A nanobody against a Pseudomonadota Hpt domain

A histidine on an exposed helix was the most distinctive residue of this site, since Hpt domains are known for relaying phosphoryl groups through histidine. The target was an Hpt domain-containing protein from Pseudomonadota, possibly one domain of a larger chain, and the binder was a 123-residue nanobody. All structures and binding effects described here were computed, and none was measured.

Target sequence: MELLKSSRLDREELLRLSPEDDREALAVVAHKIKGAARIAQASRLIECCDELEDACQQALASQEIARRWAATSQAMLELAQALQQQLTLADQGTVSES

Starting nanobody sequence: QVQLVETGGGLVQAGGSLRLSCVASGGTSSINGMGWFRQAPGKERDFVAGINLKSGRKYYQDSVKGRFTISRDNAKNTVYLQMNSLKPEDTAVYYCKAVEPGYYDPFLFADVWGRGTLVTVSS

Computed backbone of the complex, before any changes:
Amino acid sequence: MELLKSSRLDREELLRLSPEDDREALAVVAHKIKGAARIAQASRLIECCDELEDACQQALASQEIARRWAATSQAMLELAQALQQQLTLADQGTVSES
Amino acid sequence: QVQLVETGGGLVQAGGSLRLSCVASGGTSSINGMGWFRQAPGKERDFVAGINLKSGRKYYQDSVKGRFTISRDNAKNTVYLQMNSLKPEDTAVYYCKAVEPGYYDPFLFADVWGRGTLVTVSS
């Protein structure tokens, strides 16, 4: 619920940034997303964020950063779907007739 | 702020070899990564090779894999580019790049470039 909302906002922020021009902002966003991913125990997203954050600090081609940016965005979509599923199941349990 | 000085450029025949050096001095004591980029006339500056100075992980553009080797001096802050089997298409100005973390905020990265060294490969 609060985590799902913040996850969607963080993904929107990630998608607005450019691997070519916004390495500092990307590293900050990746670090923030990693914090949320640890709370959600989303191990794949944690790994994607680690790789993206590291790539932003290196003398690399922007294509290497872009690959990790895209992987992070996809992993965030997967997390949002899992969180939505969890909320749907909780609502069904809450609404059920006692 | 770190300063970068490249050496080792020159004229060489196709099939030959050159070794570029990049010495980093001054600035902070910590550099996250160093690498080599190149720019041929009328083209954008392209990545050639990079090294993560913490982990030692090396990266290469596909067109130079097996021909170029990036390495570092254990005394640190010096990187080399060994260029073998040179082709005329490798002709470019080669620039050293370093990425420094910010003094107060490690996420405020600073890119530092050298002045470049010309490599000319004749056919």

Residues were numbered sequentially along each chain, without an antibody numbering scheme. On the target, the site ran from Arg23 to His31 on one helix, across a second helical stretch from Glu51 to Gln57, and into a loop from Gln58 to Ala61, with Arg68 nearby. In the starting model, the nanobody's CDR3 lay against the helices, CDR1 and CDR2 met the region from Asp54 to Leu60, and framework residues Phe37 and Phe47 rested on the loop. Each mutant was made from the best design so far, called the baseline, and compared with it.

1. Ile51 to His, in the nanobody's CDR2, was predicted to diminish binding. The isoleucine had only grazed target Gln58, yet the mutant could not be placed reliably on the target, so the contacts did not explain the loss. This position usually faces into a nanobody's core, where a polar ring may have disturbed the support for CDR2. The starting design remained the baseline.

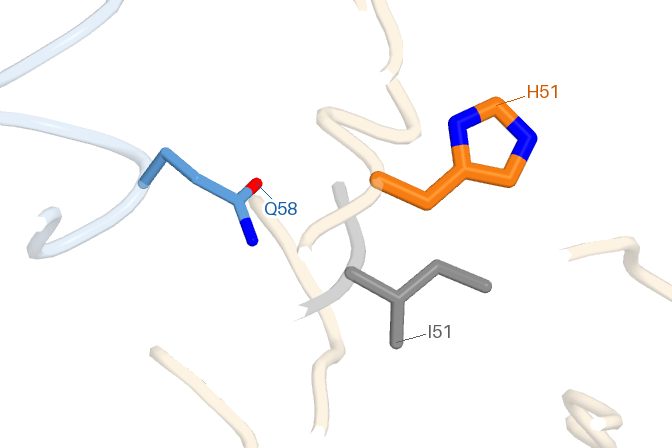
Ile51 to His near target Gln58, with the old side chain in gray, the new one in orange and target residues in blue. Only one of the repeated predictions is pictured each time, with dashes for its possible hydrogen bonds; the text follows the consensus of the predictions, so the two can differ.

2. With Asp111 to Tyr, in CDR3, predicted affinity decreased sharply. The aspartate had formed a salt bridge with target Arg23, and the mutant had no dependable binding pose. A bulky, neutral ring could not replace that charge pairing, which may have mattered all the more because the binder's own Lys97 sat close to the same arginine. Asp111 was kept.

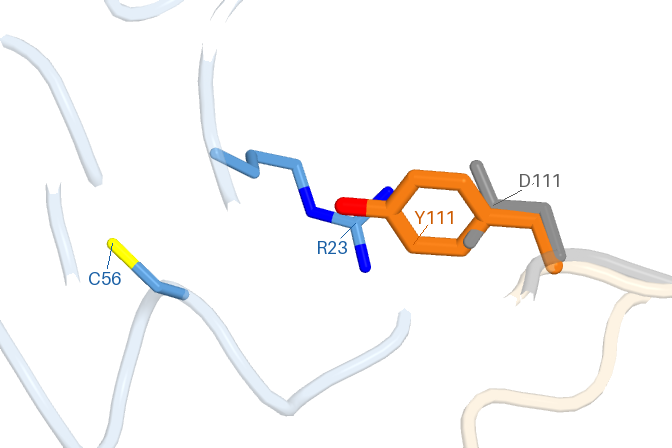
Asp111 to Tyr, laid onto the baseline pose, with target Arg23 and Cys56.

3. Asn52 to Arg and Tyr59 to Phe in CDR2, with Phe107 to Gln and Phe109 to Leu in CDR3, were expected to reduce affinity greatly. Asn52 had hydrogen-bonded to target Asp54, and Tyr59 had rested on Leu60. Phe107 had covered target Ala27, Val28 and His31, while Phe109 had nestled among Arg23, Glu24, Ala27, Cys56 and Gln57. Removing both CDR3 rings plausibly cost much of the buried surface, but the pose was uncertain and no single mutation could be blamed. The set was discarded.

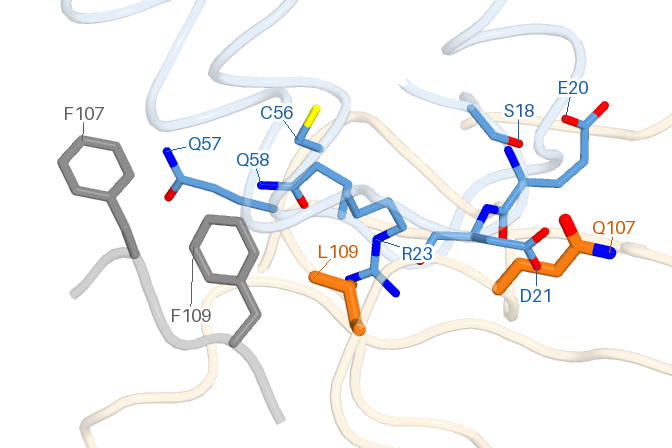
Phe109 to Leu and Phe107 to Gln, laid onto the baseline pose, with target residues including Arg23, Cys56, Gln57 and Gln58.

4. The next mutant combined Gly33 to Leu in CDR1 with Ile51 to Tyr, Phe109 to Tyr and Asp111 to Asn, and its predicted binding was much reduced. No trustworthy complex emerged. Asparagine kept the shape of Asp111 but lacked the charge that had paired with target Arg23. Leucine added bulk where Gly33 had skimmed target Gln57, Gln58 and Ala59, and both tyrosines brought hydroxyls to formerly nonpolar positions. Any of these could have contributed, and none was retained.

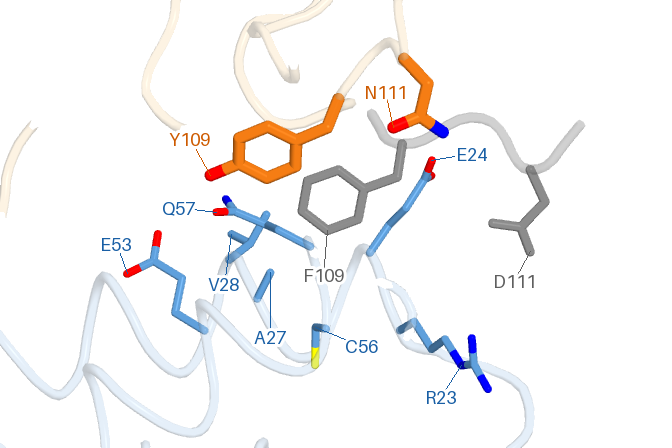
Phe109 to Tyr and Asp111 to Asn, with target residues including Arg23, Glu24, Ala27 and Cys56.

5. Asn32 to Lys in CDR1, Asn52 to Ser, Lys97 to Leu and Phe109 to Tyr together brought a large decrease in predicted affinity. Asn32 had leaned on target Gln57, and serine may have been too short to inherit the hydrogen bond from Asn52 to target Asp54. Replacing Lys97 removed a positive charge near target Arg23, but also altered a side chain that had lain against Ala59. Any electrostatic benefit was hidden in a mutant without a settled pose, and the baseline stood.

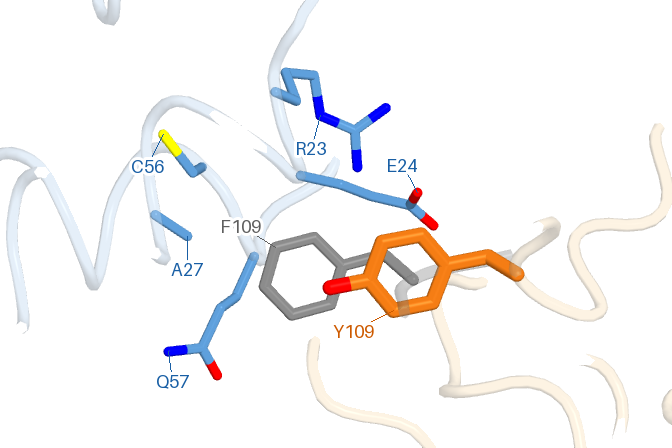
Phe109 to Tyr, laid onto the baseline pose, with target Arg23, Glu24, Ala27, Cys56 and Gln57.

6. Lys58 to Thr, in CDR2, was predicted to boost binding. Neither side chain made lasting contact with the target, so the interface offered no direct explanation. Threonine suits beta strands and may have steadied this one, or the nanobody may have benefited from carrying less positive charge near target Arg68. This mutant became the baseline.

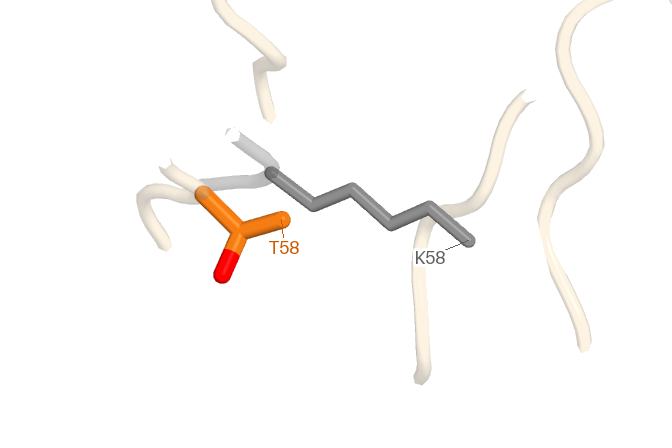
Lys58 to Thr, with no target residue close enough to be drawn.

7. For Asn32 to Thr, Ile51 to Met, Val99 to Ile and Phe107 to Lys, predicted affinity fell steeply. Val99, in CDR3, had fitted against target Gln57, Gln58 and Ala59, where even one more carbon might have crowded the backbone. Phe107 had spread over target Ala27, Val28, His31 and Glu53. Lysine could in principle have paired with that glutamate, but offered no flat face for the rest of the patch. The mutant's placement was unreliable and the causes inseparable, so all four mutations were dropped.

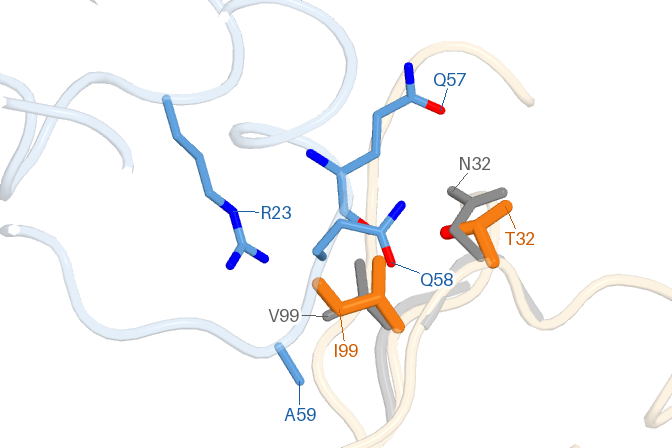
Val99 to Ile and Asn32 to Thr, laid onto the baseline pose, with target Arg23, Gln57, Gln58 and Ala59.

8. Ile51 to Trp with Tyr59 to Phe was predicted to diminish binding severely. Tyr59 had lain against target Leu60 and Glu64, and phenylalanine preserved its ring while removing the hydroxyl. Tryptophan was a far larger change, at a position where histidine alone had already been unfavorable. Disrupted packing beneath CDR2 was a reasonable guess, although the lost hydroxyl could not be excluded and the pose was unresolved. Neither mutation was kept.

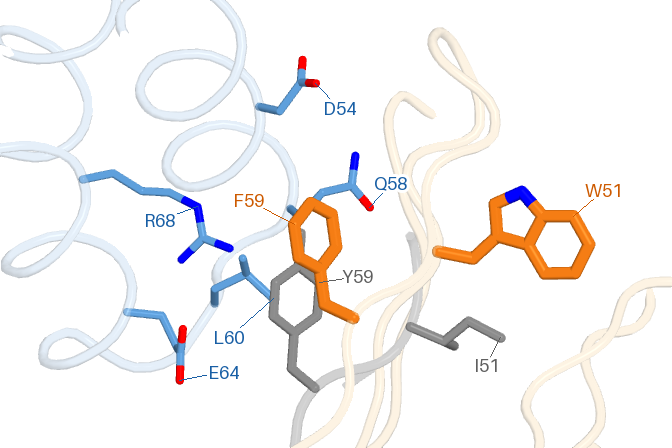
Tyr59 to Phe and Ile51 to Trp, with target Asp54, Gln58, Leu60, Glu64 and Arg68.

9. Predicted binding was greatly reduced by the combination of Met34 to Phe in CDR1, Arg57 to Gly in CDR2, and Val99 to Ala and Leu108 to Met in CDR3. Met34 and Leu108 had only brushed target Ala59 and Glu24, respectively. Glycine gave up the baseline's salt bridge from Arg57 to target Glu51, and alanine probably left a gap against target Gln57 through Ala59. With no credible pose to separate these effects, the cause stayed open, and the baseline was unchanged.

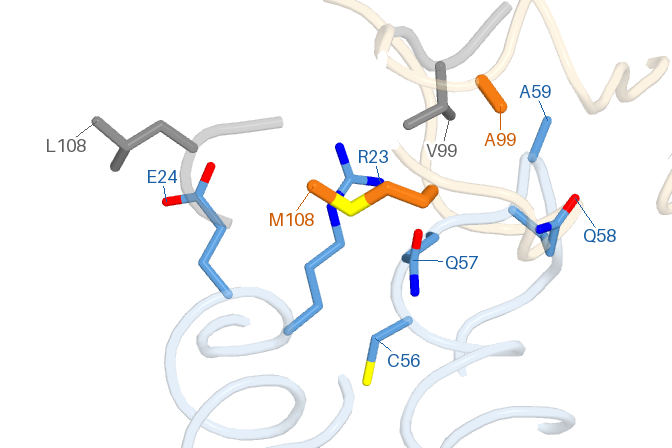
Val99 to Ala and Leu108 to Met, laid onto the baseline pose, with target residues including Glu24, Gln57, Gln58 and Ala59.

10. Arg57 to Lys left predicted binding essentially unchanged. The arginine had bridged to target Glu51 while sitting near the like charge of target Arg68. Lysine lost the bridge and stayed near Arg68, which suggested that this particular salt bridge added little, perhaps because it was exposed to solvent. Arg57 stayed in the baseline.

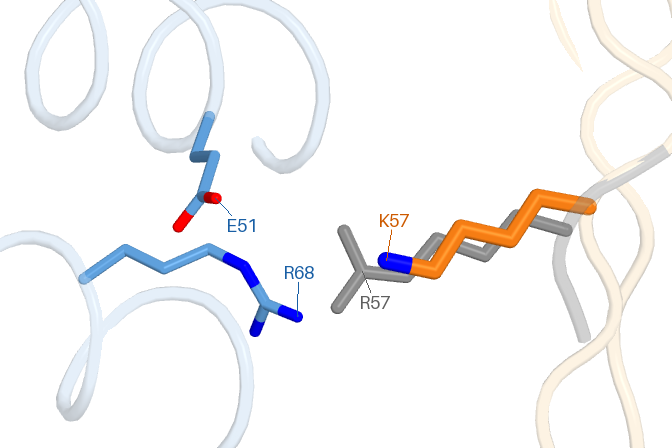
Arg57 to Lys, with target Glu51 and Arg68.

11. Met34 to Val, Leu53 to Trp in CDR2, Phe107 to Tyr and Leu108 to Thr were together expected to enhance affinity. Tyr107 kept the ring on target Ala27 and Val28 and gained a hydrogen bond to Glu53, although the contact with His31 was absent from this model. Binder positions 34, 53 and 108 remained in glancing contact with target Ala59, Gln58 and Glu24, respectively. A hydroxyl meeting a carboxylate at the edge of a nonpolar patch was the most visible gain, but it was not tested alone. All four mutations entered the baseline.

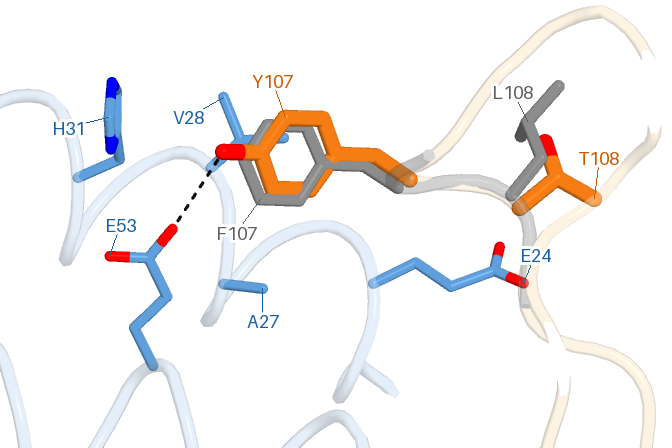
Phe107 to Tyr and Leu108 to Thr, with target Glu24, Ala27, Val28, His31 and Glu53.

12. With Pro101 to Ser and Gly102 to Asp, both in CDR3, predicted affinity increased. Neither original residue had held a contact with the target. Afterward, Ser101 just reached target Gln57 and Asp102 still had no steady partner, which was too little to explain the gain. Replacing proline and glycine changes the backbone angles available to a loop, so CDR3 may have settled more easily into its bound shape. The pair was carried forward.

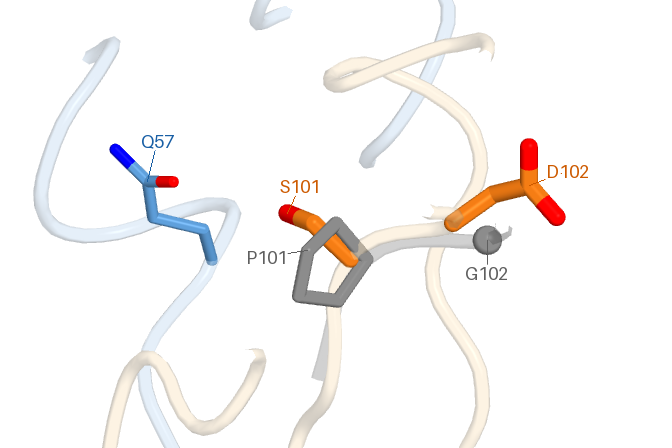
Pro101 to Ser and Gly102 to Asp, with target Gln57.

13. Arg57 to Lys, made again on the updated baseline, produced no appreciable change in predicted affinity. Once more the salt bridge to target Glu51 disappeared while the positive charge remained near Arg68. The same result in a second background strengthened the inference that the bridge was dispensable. The arginine was retained.

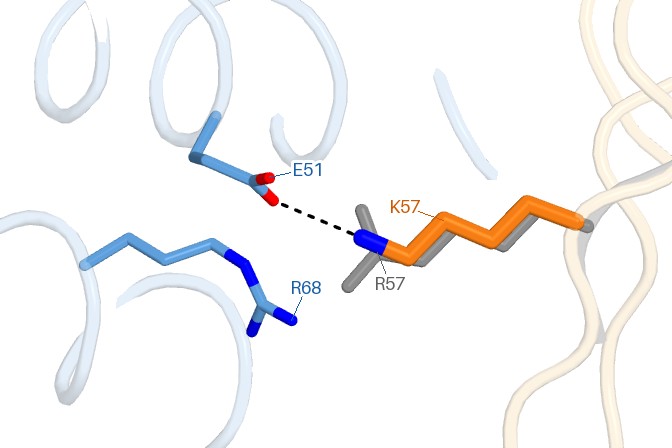
Arg57 to Lys in the updated baseline, with target Glu51 and Arg68.

14. Tyr107 to Thr was expected to reduce affinity markedly. In this baseline, the tyrosine had covered target Ala27, Val28, His31 and Glu53 and hydrogen-bonded to both His31 and Glu53. Threonine lost all of this and made only a faint contact with target Glu24. A hydroxyl on a short side chain was evidently no substitute for a ring that covered the helix and carried its hydroxyl out to the polar rim. Tyr107 was kept.

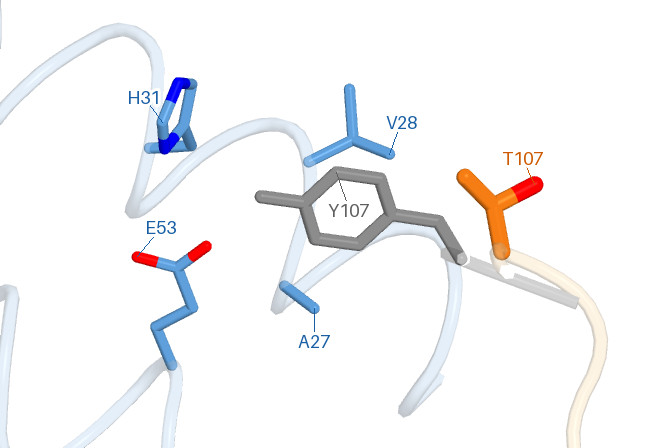
Tyr107 to Thr, with target Ala27, Val28, His31 and Glu53.

15. Asn52 to Lys with Phe109 to Glu caused a steep drop in predicted affinity. Asn52 had hydrogen-bonded to target Asp54 and rested on Gln58. Phe109 had filled the space among target Arg23, Glu24, Ala27, Cys56 and Gln57, with a backbone hydrogen bond to Glu24. Each new charge had a possible partner, Asp54 for the lysine and Arg23 for the glutamate, yet no convincing pose resulted. Burying a carboxylate near target Glu24 was a likely penalty, though the lysine may have shared the blame. Both mutations were discarded.

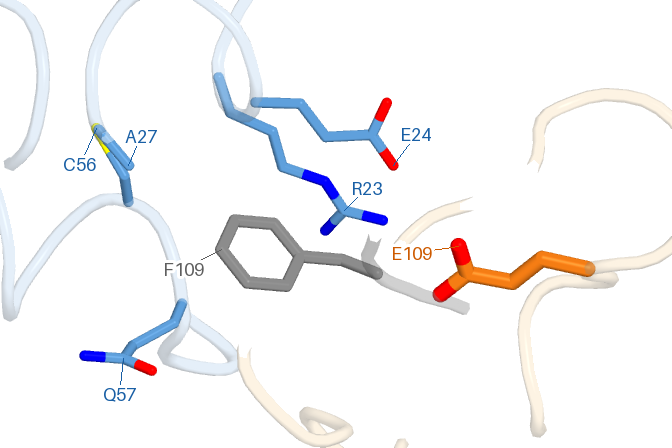
Phe109 to Glu, laid onto the baseline pose, with target Arg23, Glu24, Ala27, Cys56 and Gln57.

16. After Ala110 to Glu, in CDR3, predicted binding stayed about the same. Alanine had made only marginal contact with target Arg23, and glutamate did likewise without forming a salt bridge. Being close in sequence to Asp111 apparently did not give it the geometry to pair with the arginine. The mutation was not adopted.

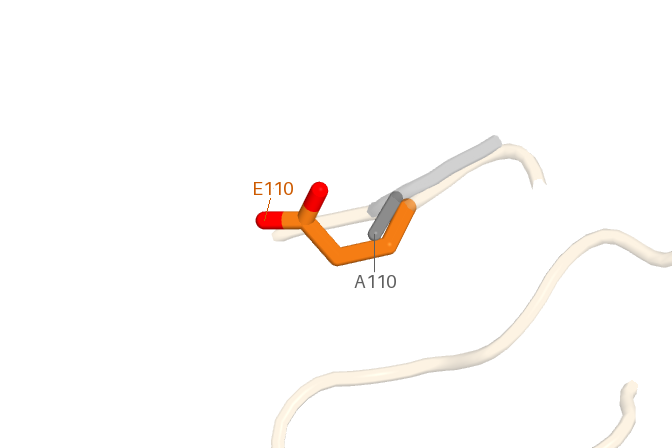
Ala110 to Glu, with no target residue close enough to be drawn.

17. Asn32 to Thr with Gly33 to Leu was predicted to diminish binding substantially. In this baseline, Asn32 had lain against target Gln57 and hydrogen-bonded to it, with a backbone hydrogen bond to Gln58, while Gly33 had passed close to Gln57, Gln58 and Ala59. Threonine lacked the amide, and leucine may have pushed CDR1 away from the target loop. The mutant had no well-defined pose, neither mutation was isolated, and the baseline was retained.

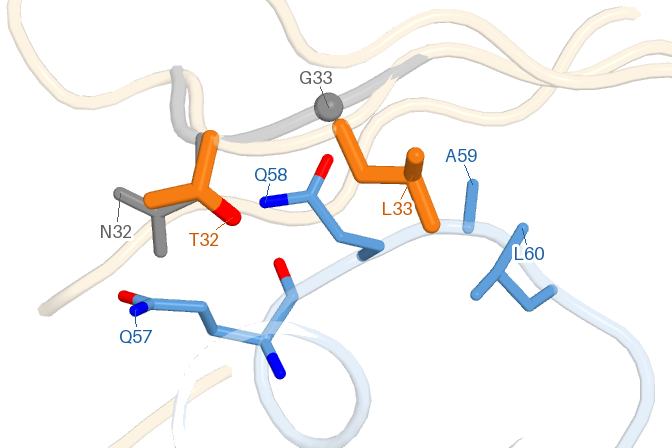
Gly33 to Leu and Asn32 to Thr, laid onto the baseline pose, with target Gln57, Gln58, Ala59 and Leu60.

The best design was mutant 12, which carried Met34 to Val, Leu53 to Trp, Lys58 to Thr, Pro101 to Ser, Gly102 to Asp, Phe107 to Tyr and Leu108 to Thr. Its predicted binding was greatly improved over the start, and its interface was modelled with confidence.

Final nanobody sequence: QVQLVETGGGLVQAGGSLRLSCVASGGTSSINGVGWFRQAPGKERDFVAGINWKSGRTYYQDSVKGRFTISRDNAKNTVYLQMNSLKPEDTAVYYCKAVESDYYDPYTFADVWGRGTLVTVSS

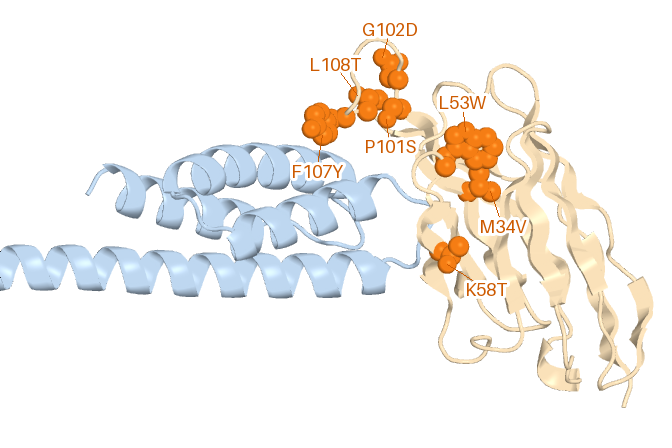
The final complex, with the target in pale blue, the nanobody in pale orange and side chains that differ from the start as orange spheres.

The predictions favored an aromatic ring at binder position 107 over target Ala27 and Val28, with tyrosine able to reach His31 and Glu53, and an acidic residue at 111 opposite target Arg23. Single mutations supported the importance of both positions. With less certainty, because they changed only in combinations, the predictions favored Phe109 between the helices, compact Val99 and Gly33 against target Gln57 through Ala59, and the amides of Asn32 and Asn52 facing target Gln57 and Asp54. Binder Tyr59 lay on target Leu60 and hydrogen-bonded to Asp54 in the final model, while Phe37 and Phe47, never varied, covered the target loop.

The changes to avoid were shrinking the side chain at binder position 107, giving up the charge at 111 and replacing Ile51. Mutants that placed new charges at 32, 52, 107 or 109 also fared poorly, though always alongside other changes. Positions 57 and 110 tolerated the substitutions tried singly, without gain. Overall, the predictions favored preserving the aromatic and polar core of the interface and varying the residues around it, such as 58, 101 and 102.